Student: An arginine in a target loop lies against both chains of this antibody Fv. The target is a bacterial FlgD/Vpr Ig-like domain-containing protein.

Target sequence: MNPNTIIEFALPNRSMVTIDIFDITGRKVKTLVSQTLSAGYKQVSWDGTYENGGNVPSGIYLYRLKAGEFVETRKMMLLK

Starting design: VH: EVQLVQSGAEVKKPGSSVKVSCKASGGTFSKYIISWVRQAPGQGLEWMGGYFSLFDIANYAQKFQGRVTITADESTSTAYMELSSLRSEDTAVYYCARDKGEVLGGGGSGPKGFGYWGQGTLVTVSS VL: DIQMTQSPSSLSASVGDRVTITCRASQSIRNYLNWYQQKPGKAPKLLIYDASKLQSGVPSRFSGSGSGTDFTLTISSLQPEDFATYYCQQTGNGHFTFGQGTKLEIK

Here is the predicted structure of the unmutated complex.
């Protein structure tokens, strides 16, 4: 379990990428990425904060990666 | 229009189990949180647990942990609640309810209240 | 689990009165609180969600306020059809706890 979560992915082509963090009830916590990224291997970290900087509680969170038509949703555990 | 239709009333003996079904017509469970709520005669509402579609998992109130199992069958749009080791104090009306908020819809705004309720299923446990 | 305490447990009021029912959470739930009305023999009906947002089809005499731990449901001018039991519900932590209810009787 990672207190700072690293999200890794590969883009085959330049794409508009969105990564959103959600809590277990489906409420959005933060948008980590919302921009066009070049092709290649990418790495983004989440430090367990809300959009405006406050710390989230420990628990299970979800990230959703969108890149063009590709959508990936994964769960992650945040321990503090 | 979404309607939640529950299975019929049941009479059970102490120590047995009951499984109540809840079928969505005109809608689905796959994008929504589905909860089970009970109400004993003359008593208040008691949230038992729910199916959280984000992770395909159920989450249970502490009081019912270990006795309740909540499942869903998405191919039939049917949720189930099974309560084991029944006691006379489990006599109640059991409701299913669907949150009206779409999970991850519109940027993930989360629960917006139980907008849809089944008709309730009376479970009587007679000793 | 977060405990929700409603106050009062019951009250009587006359048609036209302003009625206030309160709900207190054992810890902060931000604005993640709903209100329900239940009439005898019926399933509950959603009135207010996210503390203050009126559900479609609910009369405007119903309103909700509060945040954090203290929340209020107000009926601005009580009508005969408002005889019911009212419940608050929190959804802040994945366990959707109800208050114990407030029975409202019309004189």
């Amino acid at each position: 379990m990672n207190p700072n979560t690293i999200i890794e992915f590969a883009l085959p082509n330049r794409s508009m990428v969105t990564i959103d963090i959600f809590d277990i009830t489906g409420r959005k916590v933060k948008t980590l990425v919302s921009q066009t990224l070049s092709a290649g291997y990418k790495q983004v970290s989440w430090d367990g904060t809300y959009e405006n900087g406050g710390n989230v509680p420990s628990g299970i969170y979800l990230y959703r990666l969108k890149a063009g038509e590709f959508v990936e949703t994964r769960k992650m555990m945040l321990l503090k | 229009e979404v309607q939640l239709v529950q299975s019929g009333a049941e009479v059970k003996k102490p120590g047995s189990s009951v499984k109540v079904s809840c079928k969505a017509s005109g809608g689905t469970f796959s994008k929504y949180i589905i909860s089970w709520v009970r109400q004993a005669p003359g008593q208040g509402l008691e949230w038992m647990g729910g199916y959280f579609s984000l992770f395909d998992i159920a989450n249970y109130a502490q009081k019912f942990q270990g006795r309740v199992t909540i499942t869903a069958d998405e191919s039939t749009s049917t949720a189930y609640m099974e309560l084991s080791s029944l006691r006379s104090e489990d006599t109640a009306v059991y409701y299913c309810a669907r949150d009206k908020g779409e999970v991850l819809g519109g940027g993930g705004s989360g629960p917006k209240g139980f907008g849809y309720w089944g008709q309730g299923t009376l479970v009587t446990v007679s000793s | 689990d977060i405990q929700m305490t409603q106050s009062p447990s019951s009250l009587s009021a006359s048609v036209g009165d302003r009625v206030t029912i309160t709900c207190r959470a054992s810890q902060s739930i931000r604005n993640y609180l709903n209100w329900y009305q239940q009439k005898p023999g019926k399933a509950p009906k959603l009135l207010i969600y996210d503390a203050s947002k009126l559900q479609s089809g609910v009369p405007s005499r119903f309103s909700g306020s509060g945040s954090g731990t203290d929340f209020t449901l107000t009926i601005s001018s009580l009508q005969p059809e408002d005889f019911a039991t009212y419940y608050c519900q929190q959804t802040g932590n994945g366990h959707f706890t109800f208050g114990q209810g407030t029975k409202l009787e019309i004189k």

How does the arginine fit in?

Tutor: All structures and binding effects here are computed, not measured. Numbering runs sequentially along each chain, with H: and L: marking heavy and light chains and target residues unprefixed. The arginine, R27, lies against H:P111 and L:Y32 and hydrogen-bonds to L:T91. In the same loop, T25 is surrounded by hydrophobic side chains, and K28 pairs backbones with H:G108. Nearby, H:F55 covers a patch including I24, I60 and L62, while H:L104 rests on F22 and L62.

Student: With that as the baseline, what does L:N93S in CDR-L3 do?

Tutor: It is predicted to be neutral, so the baseline stays. The asparagine has no consistent contact and serine only grazes T25. A new hydrogen bond from H:S109 to the G26 backbone brings no evident benefit.

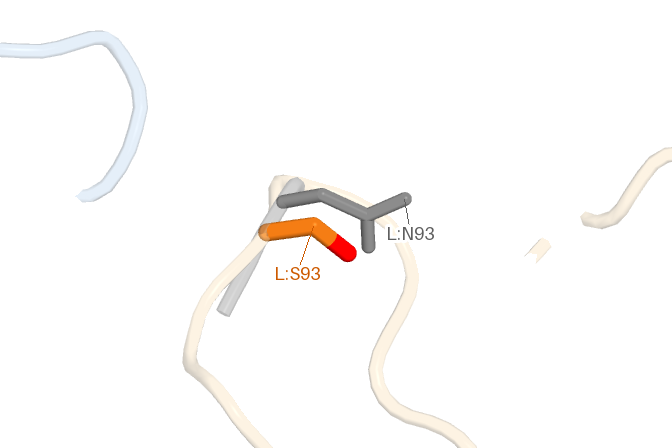
L:N93S, with no target residue near enough to draw; close-ups show old side chains in gray, new ones in orange and target residues in blue. Throughout, dashed lines are the polar contacts of just the one model drawn; only those that persist from model to model count as bonds in the text.

Student: And H:G106D, in CDR-H3?

Tutor: Predicted affinity rises, and this becomes the baseline. Neither residue holds a contact with the target, so contacts don't explain it. Aspartate might restrain the glycine-rich loop or suit the positively charged surface nearby.

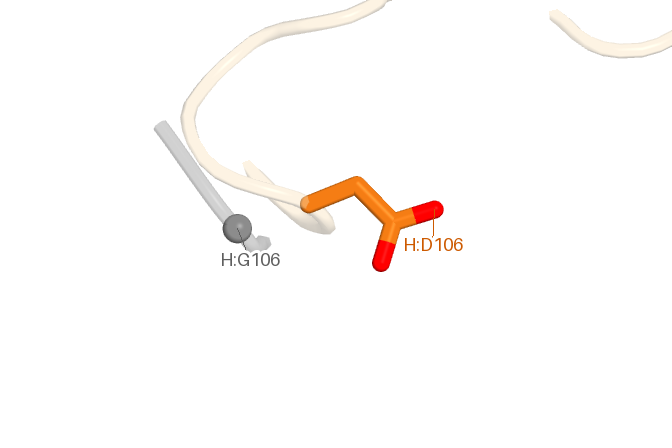
H:G106D, with no target residue within drawing range.

Student: What about H:F55Y, H:V103K and H:S109Q together?

Tutor: That variant ranks worse. Tyrosine keeps I24 and L62 but loses I60 and K75, lysine makes no lasting contact, and glutamine skims R27 as serine does. The binder moves, separating H:L104 from F22 and H:G108 from K28. A new salt bridge from H:D106 to R64 apparently cannot compensate.

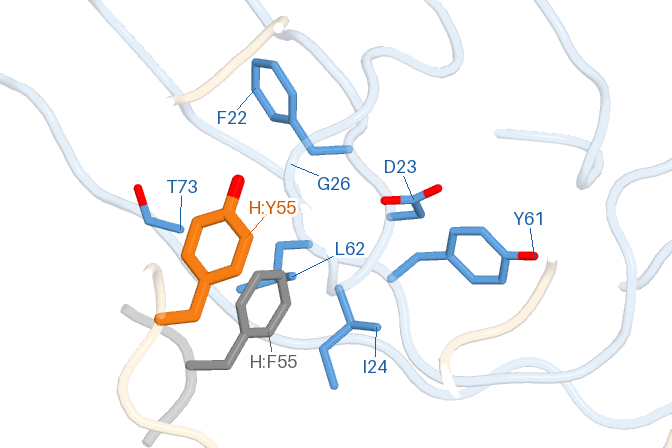
H:F55Y with target residues including I24, G26 and L62.

Student: What happens with H:F55V alone, in CDR-H2?

Tutor: Predicted binding is essentially unchanged, and the baseline stays. Valine gives up I24, I60 and K75, keeps L62 and reaches T73. Meanwhile H:F52 moves onto L62, and the H:L104 backbone bonds to R64. An aromatic ring seems unnecessary here, perhaps because neighbors adjust.

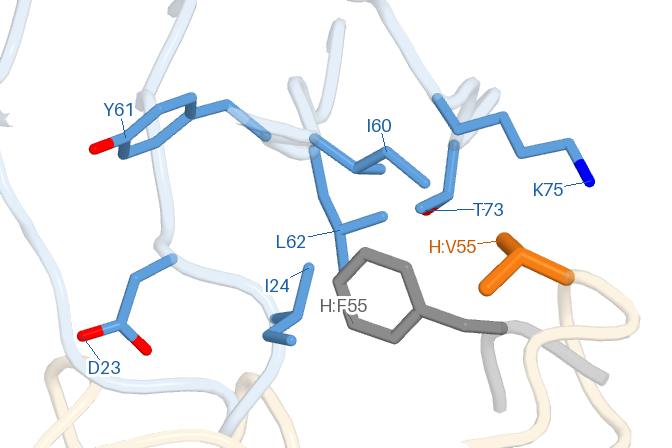
H:F55V with target residues including I24, I60, L62, T73 and K75.

Student: How does H:F55H fare with H:G108R and L:T91I?

Tutor: The combination is predicted to weaken binding. Histidine hydrogen-bonds to the I24 backbone but loses I60 and K75. Arginine forfeits the glycine's pairing with K28, and isoleucine, lacking threonine's hydroxyl, loses hold of R27. H:G107 takes over backbone pairing as the binder repositions, but H:L104 leaves F22. Any of these substitutions could be responsible.

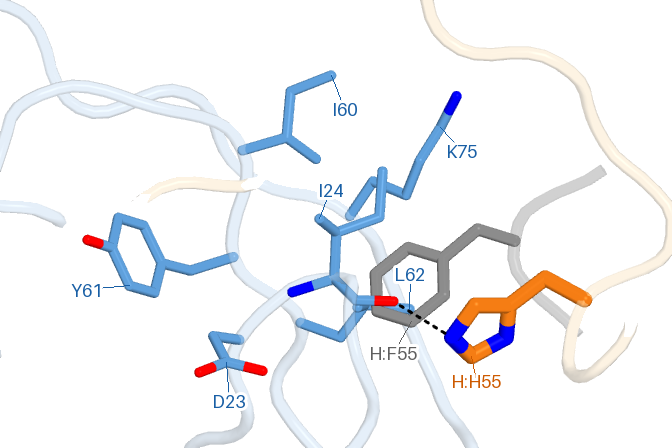
H:F55H with target residues including I24, I60, L62 and K75.

Student: Suppose H:F55L comes with L:N93S and L:G94T?

Tutor: This is expected to be a stronger binder, and all three enter the baseline. Leucine retains L62 and the backbone bond to K75, which the H:D56 backbone now also engages. Threonine settles against I24 and T25, which glycine only brushes, and H:N59 meets I24 too. Filling that space plausibly helps. L:N93S is neutral alone, but the other two have no separate test.

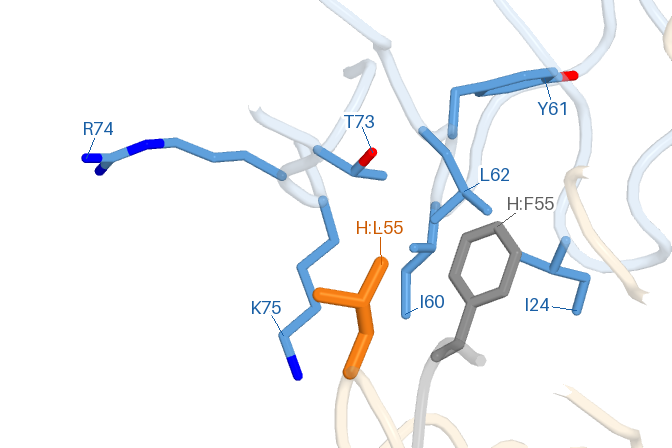
H:F55L with target residues including L62, T73, R74 and K75.

Student: What of H:L54E, H:S109D and L:K53S?

Tutor: Together they are predicted to be neutral and are not kept. H:54 and L:53 stay clear of the target, while H:109 only skims G26 and R27 either way. The antibody becomes more negative, but the new acids form no salt bridges, which may be why little changes.

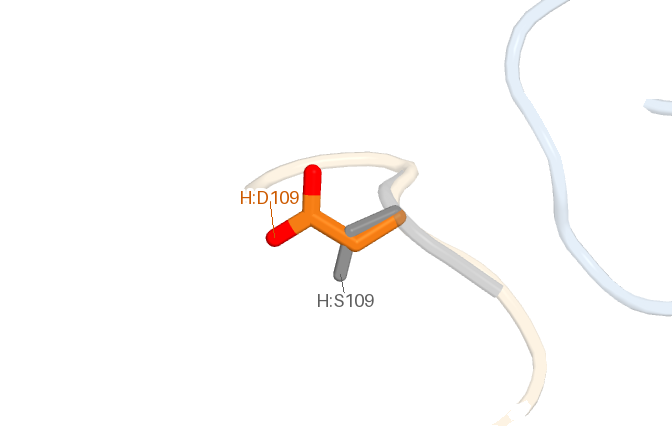
H:S109D, with no target residue close enough to show.

Student: And H:L55I, H:L104V and H:G108L?

Tutor: Predicted affinity falls sharply. Isoleucine adds contacts with I24 and I60, but the shorter valine loses F22, T73 and the backbone bond to R64. Leucine at H:108 reaches F22 while giving up the K28 pairing, and the binder sits differently. The added hydrophobic contact seems a poor exchange for those CDR-H3 anchors.

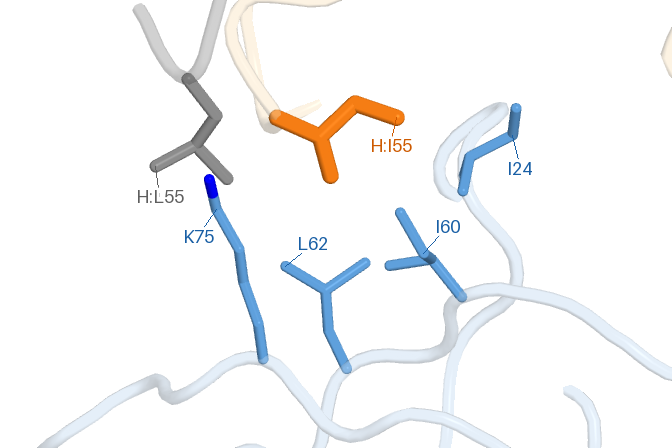
H:L55I with target I24, I60, L62 and K75, the old binder overlaid on the new pose.

Student: How about H:G108Q, H:P111H and L:G92W?

Tutor: That ranks far worse. No reliable binding arrangement emerges, so the new contacts are unknown. In the baseline, H:G108 pairs with K28, H:P111 lies against T25 and R27, and L:G92 brushes R27. Enlarging all three may crowd the target loop.

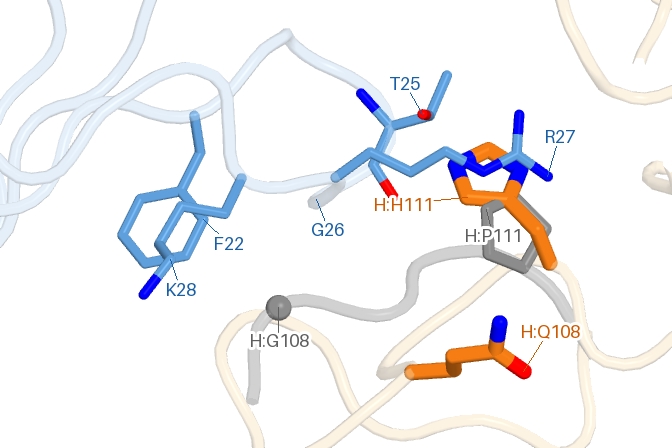
H:P111H and H:G108Q overlaid on the earlier design's pose, with target F22, T25, G26, R27 and K28.

Student: What do H:N59P, H:L104I and H:G110S give?

Tutor: They are predicted to be strongly deleterious. Isoleucine preserves the F22 and R64 contacts, and serine gains backbone pairing with R27. Proline, however, loses I24, and H:L55, H:D56 and H:I57 all release K75. Proline's constrained backbone may distort CDR-H2, though this variant cannot isolate that.

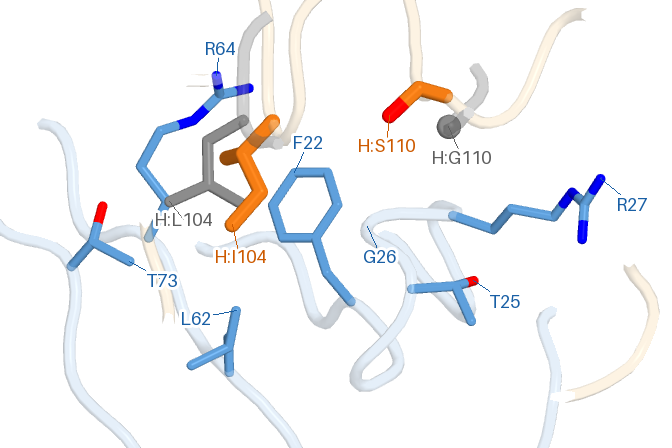
H:L104I and H:G110S with target residues including F22, R27, L62 and R64.

Student: What about just H:V103A in CDR-H3?

Tutor: It is expected to be a weaker binder. Valine lightly touches I24, T25, G26 and L62, whereas alanine reaches only T25 and G26. Trimming it may leave a small gap, at least in this baseline.

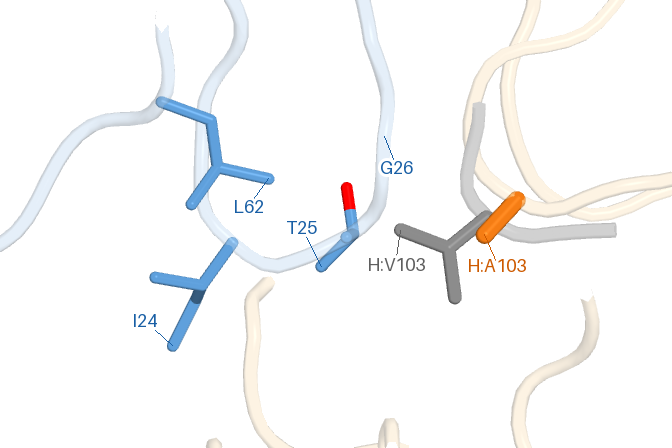
H:V103A with target I24, T25, G26 and L62.

Student: And H:I33L, H:D56E and H:G108L?

Tutor: This set ranks worse. H:33 in CDR-H1 loses its light contact with I24 and T25, H:56 its backbone bond to K75, and H:108 its pairing with K28. A salt bridge appears between H:D106 and K66, but seemingly does not repay those losses.

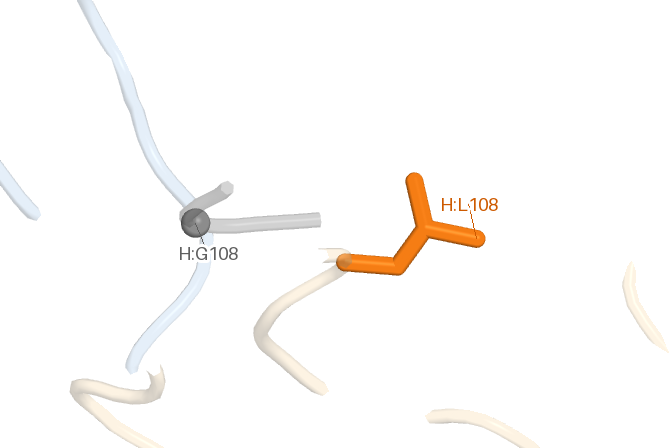
H:G108L, with the old binder overlaid on the new pose and no target residue near enough to draw.

Student: Does L:H95K in CDR-L3 matter?

Tutor: Predicted affinity holds level, and the baseline stands. Neither side chain engages the target, which fits that result, although neighboring L:T94 picks up D23.

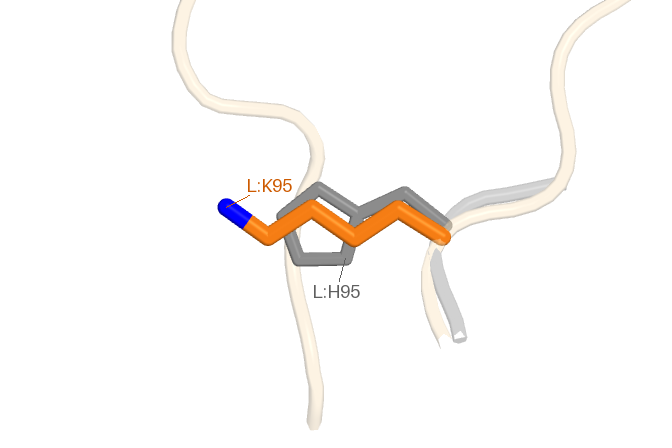
L:H95K, with no target residue in drawing range.

Student: What about H:N59A, H:L104D and H:G108Y?

Tutor: They are predicted to weaken binding. Alanine loses I24, and aspartate loses F22, T73 and R64; a carboxylate is probably a poor partner for the F22 ring. Tyrosine reaches that ring but sacrifices the K28 pairing. The binder also reorients, taking H:D56 and H:I57 away from K75.

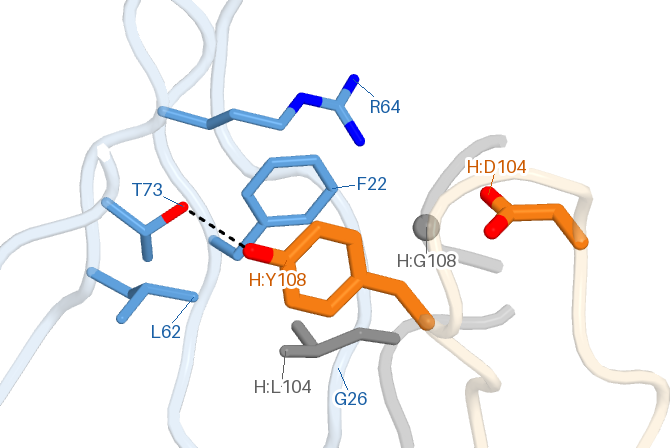
H:G108Y and H:L104D with target F22, G26, L62, R64 and T73, the old binder overlaid on the new pose.

Student: And H:I57V and H:D99N combined with H:V103A?

Tutor: These are predicted to strengthen binding, and all three join the baseline. Valine in CDR-H2 keeps I24 and K75 and adds I60. H:F52 gains L62 and H:L55 gains R74, although L:T91 now bonds to R27 only through backbone. H:99 contacts the target in neither form, and alanine again only grazes T25 and G26. Since H:V103A alone ranks worse, its companions presumably outweigh it or change its surroundings.

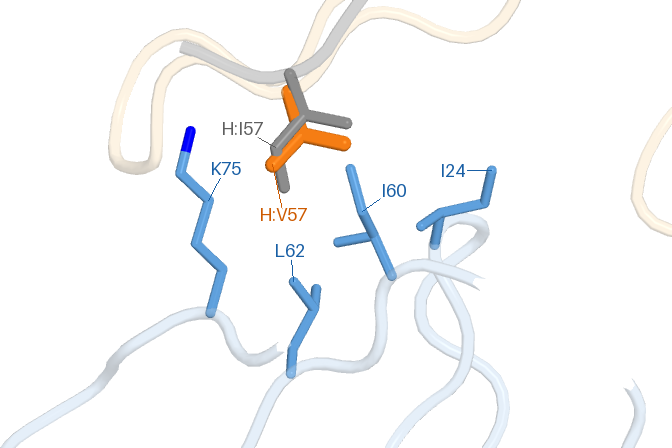
H:I57V with target I24, I60, L62 and K75.

Student: How do H:I33R, H:G107F and L:T91Q fare?

Tutor: Predicted affinity falls steeply. Arginine hydrogen-bonds to the I24 and T25 backbone, phenylalanine leans on K28, and glutamine retains the backbone bond to R27. Yet H:G108 loses K28, H:P111 loses T25, and H:V57 loses I60. The bulkier residues may disturb the close fit around the loop.

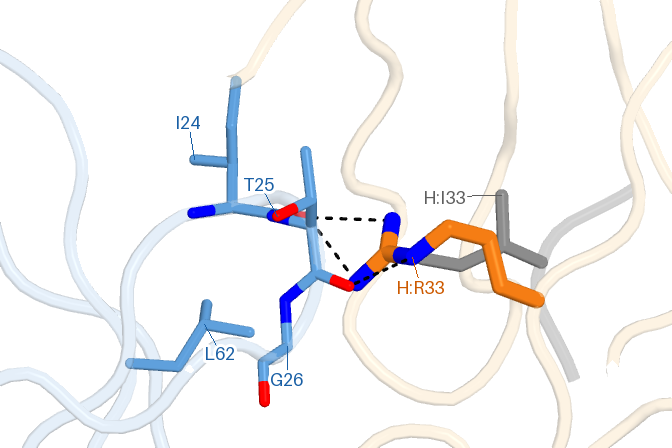
H:I33R with target I24, T25, G26 and L62.

Student: Which design comes out best?

Tutor: The one carrying H:F55L, H:I57V, H:D99N, H:V103A, H:G106D, L:N93S and L:G94T. It ranks far better than the start, with a confidently predicted interface.

Final design: VH: EVQLVQSGAEVKKPGSSVKVSCKASGGTFSKYIISWVRQAPGQGLEWMGGYFSLLDVANYAQKFQGRVTITADESTSTAYMELSSLRSEDTAVYYCARNKGEALGDGGSGPKGFGYWGQGTLVTVSS VL: DIQMTQSPSSLSASVGDRVTITCRASQSIRNYLNWYQQKPGKAPKLLIYDASKLQSGVPSRFSGSGSGTDFTLTISSLQPEDFATYYCQQTGSTHFTFGQGTKLEIK

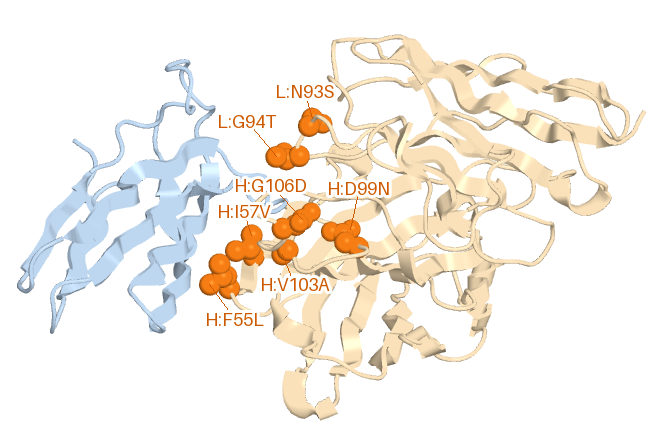
The final complex, with the target pale blue, the binder pale orange and side chains that differ from the start as orange spheres.

Student: So what does this target want from a binder?

Tutor: The predictions favor a close fit around the loop from D23 to K28. H:I33, H:P111 and L:F96 surround T25, while H:P111, L:Y32 and L:T91 hold R27. A compact threonine at L:94 and asparagine at H:59 cover I24. Glycine is favored at H:108, pairing with K28: every variant replacing it ranks worse, though always with other substitutions present.

On the strands, they favor modest aliphatic side chains: H:L55 against L62, H:V57 against I60, and H:L104 against F22. Backbone hydrogen bonds run from H:L55 and H:D56 to K75, and from H:L104 to R64. Aspartate is also favored at H:106, for reasons the contacts leave open.

They argue against bulk around the target loop, proline at H:59, and a short or charged residue at H:104, all judged from combined substitutions. Added charge without a partner shows no dependable predicted benefit, and new contacts seldom appear to pay when they displace the backbone bonds to K28 or K75.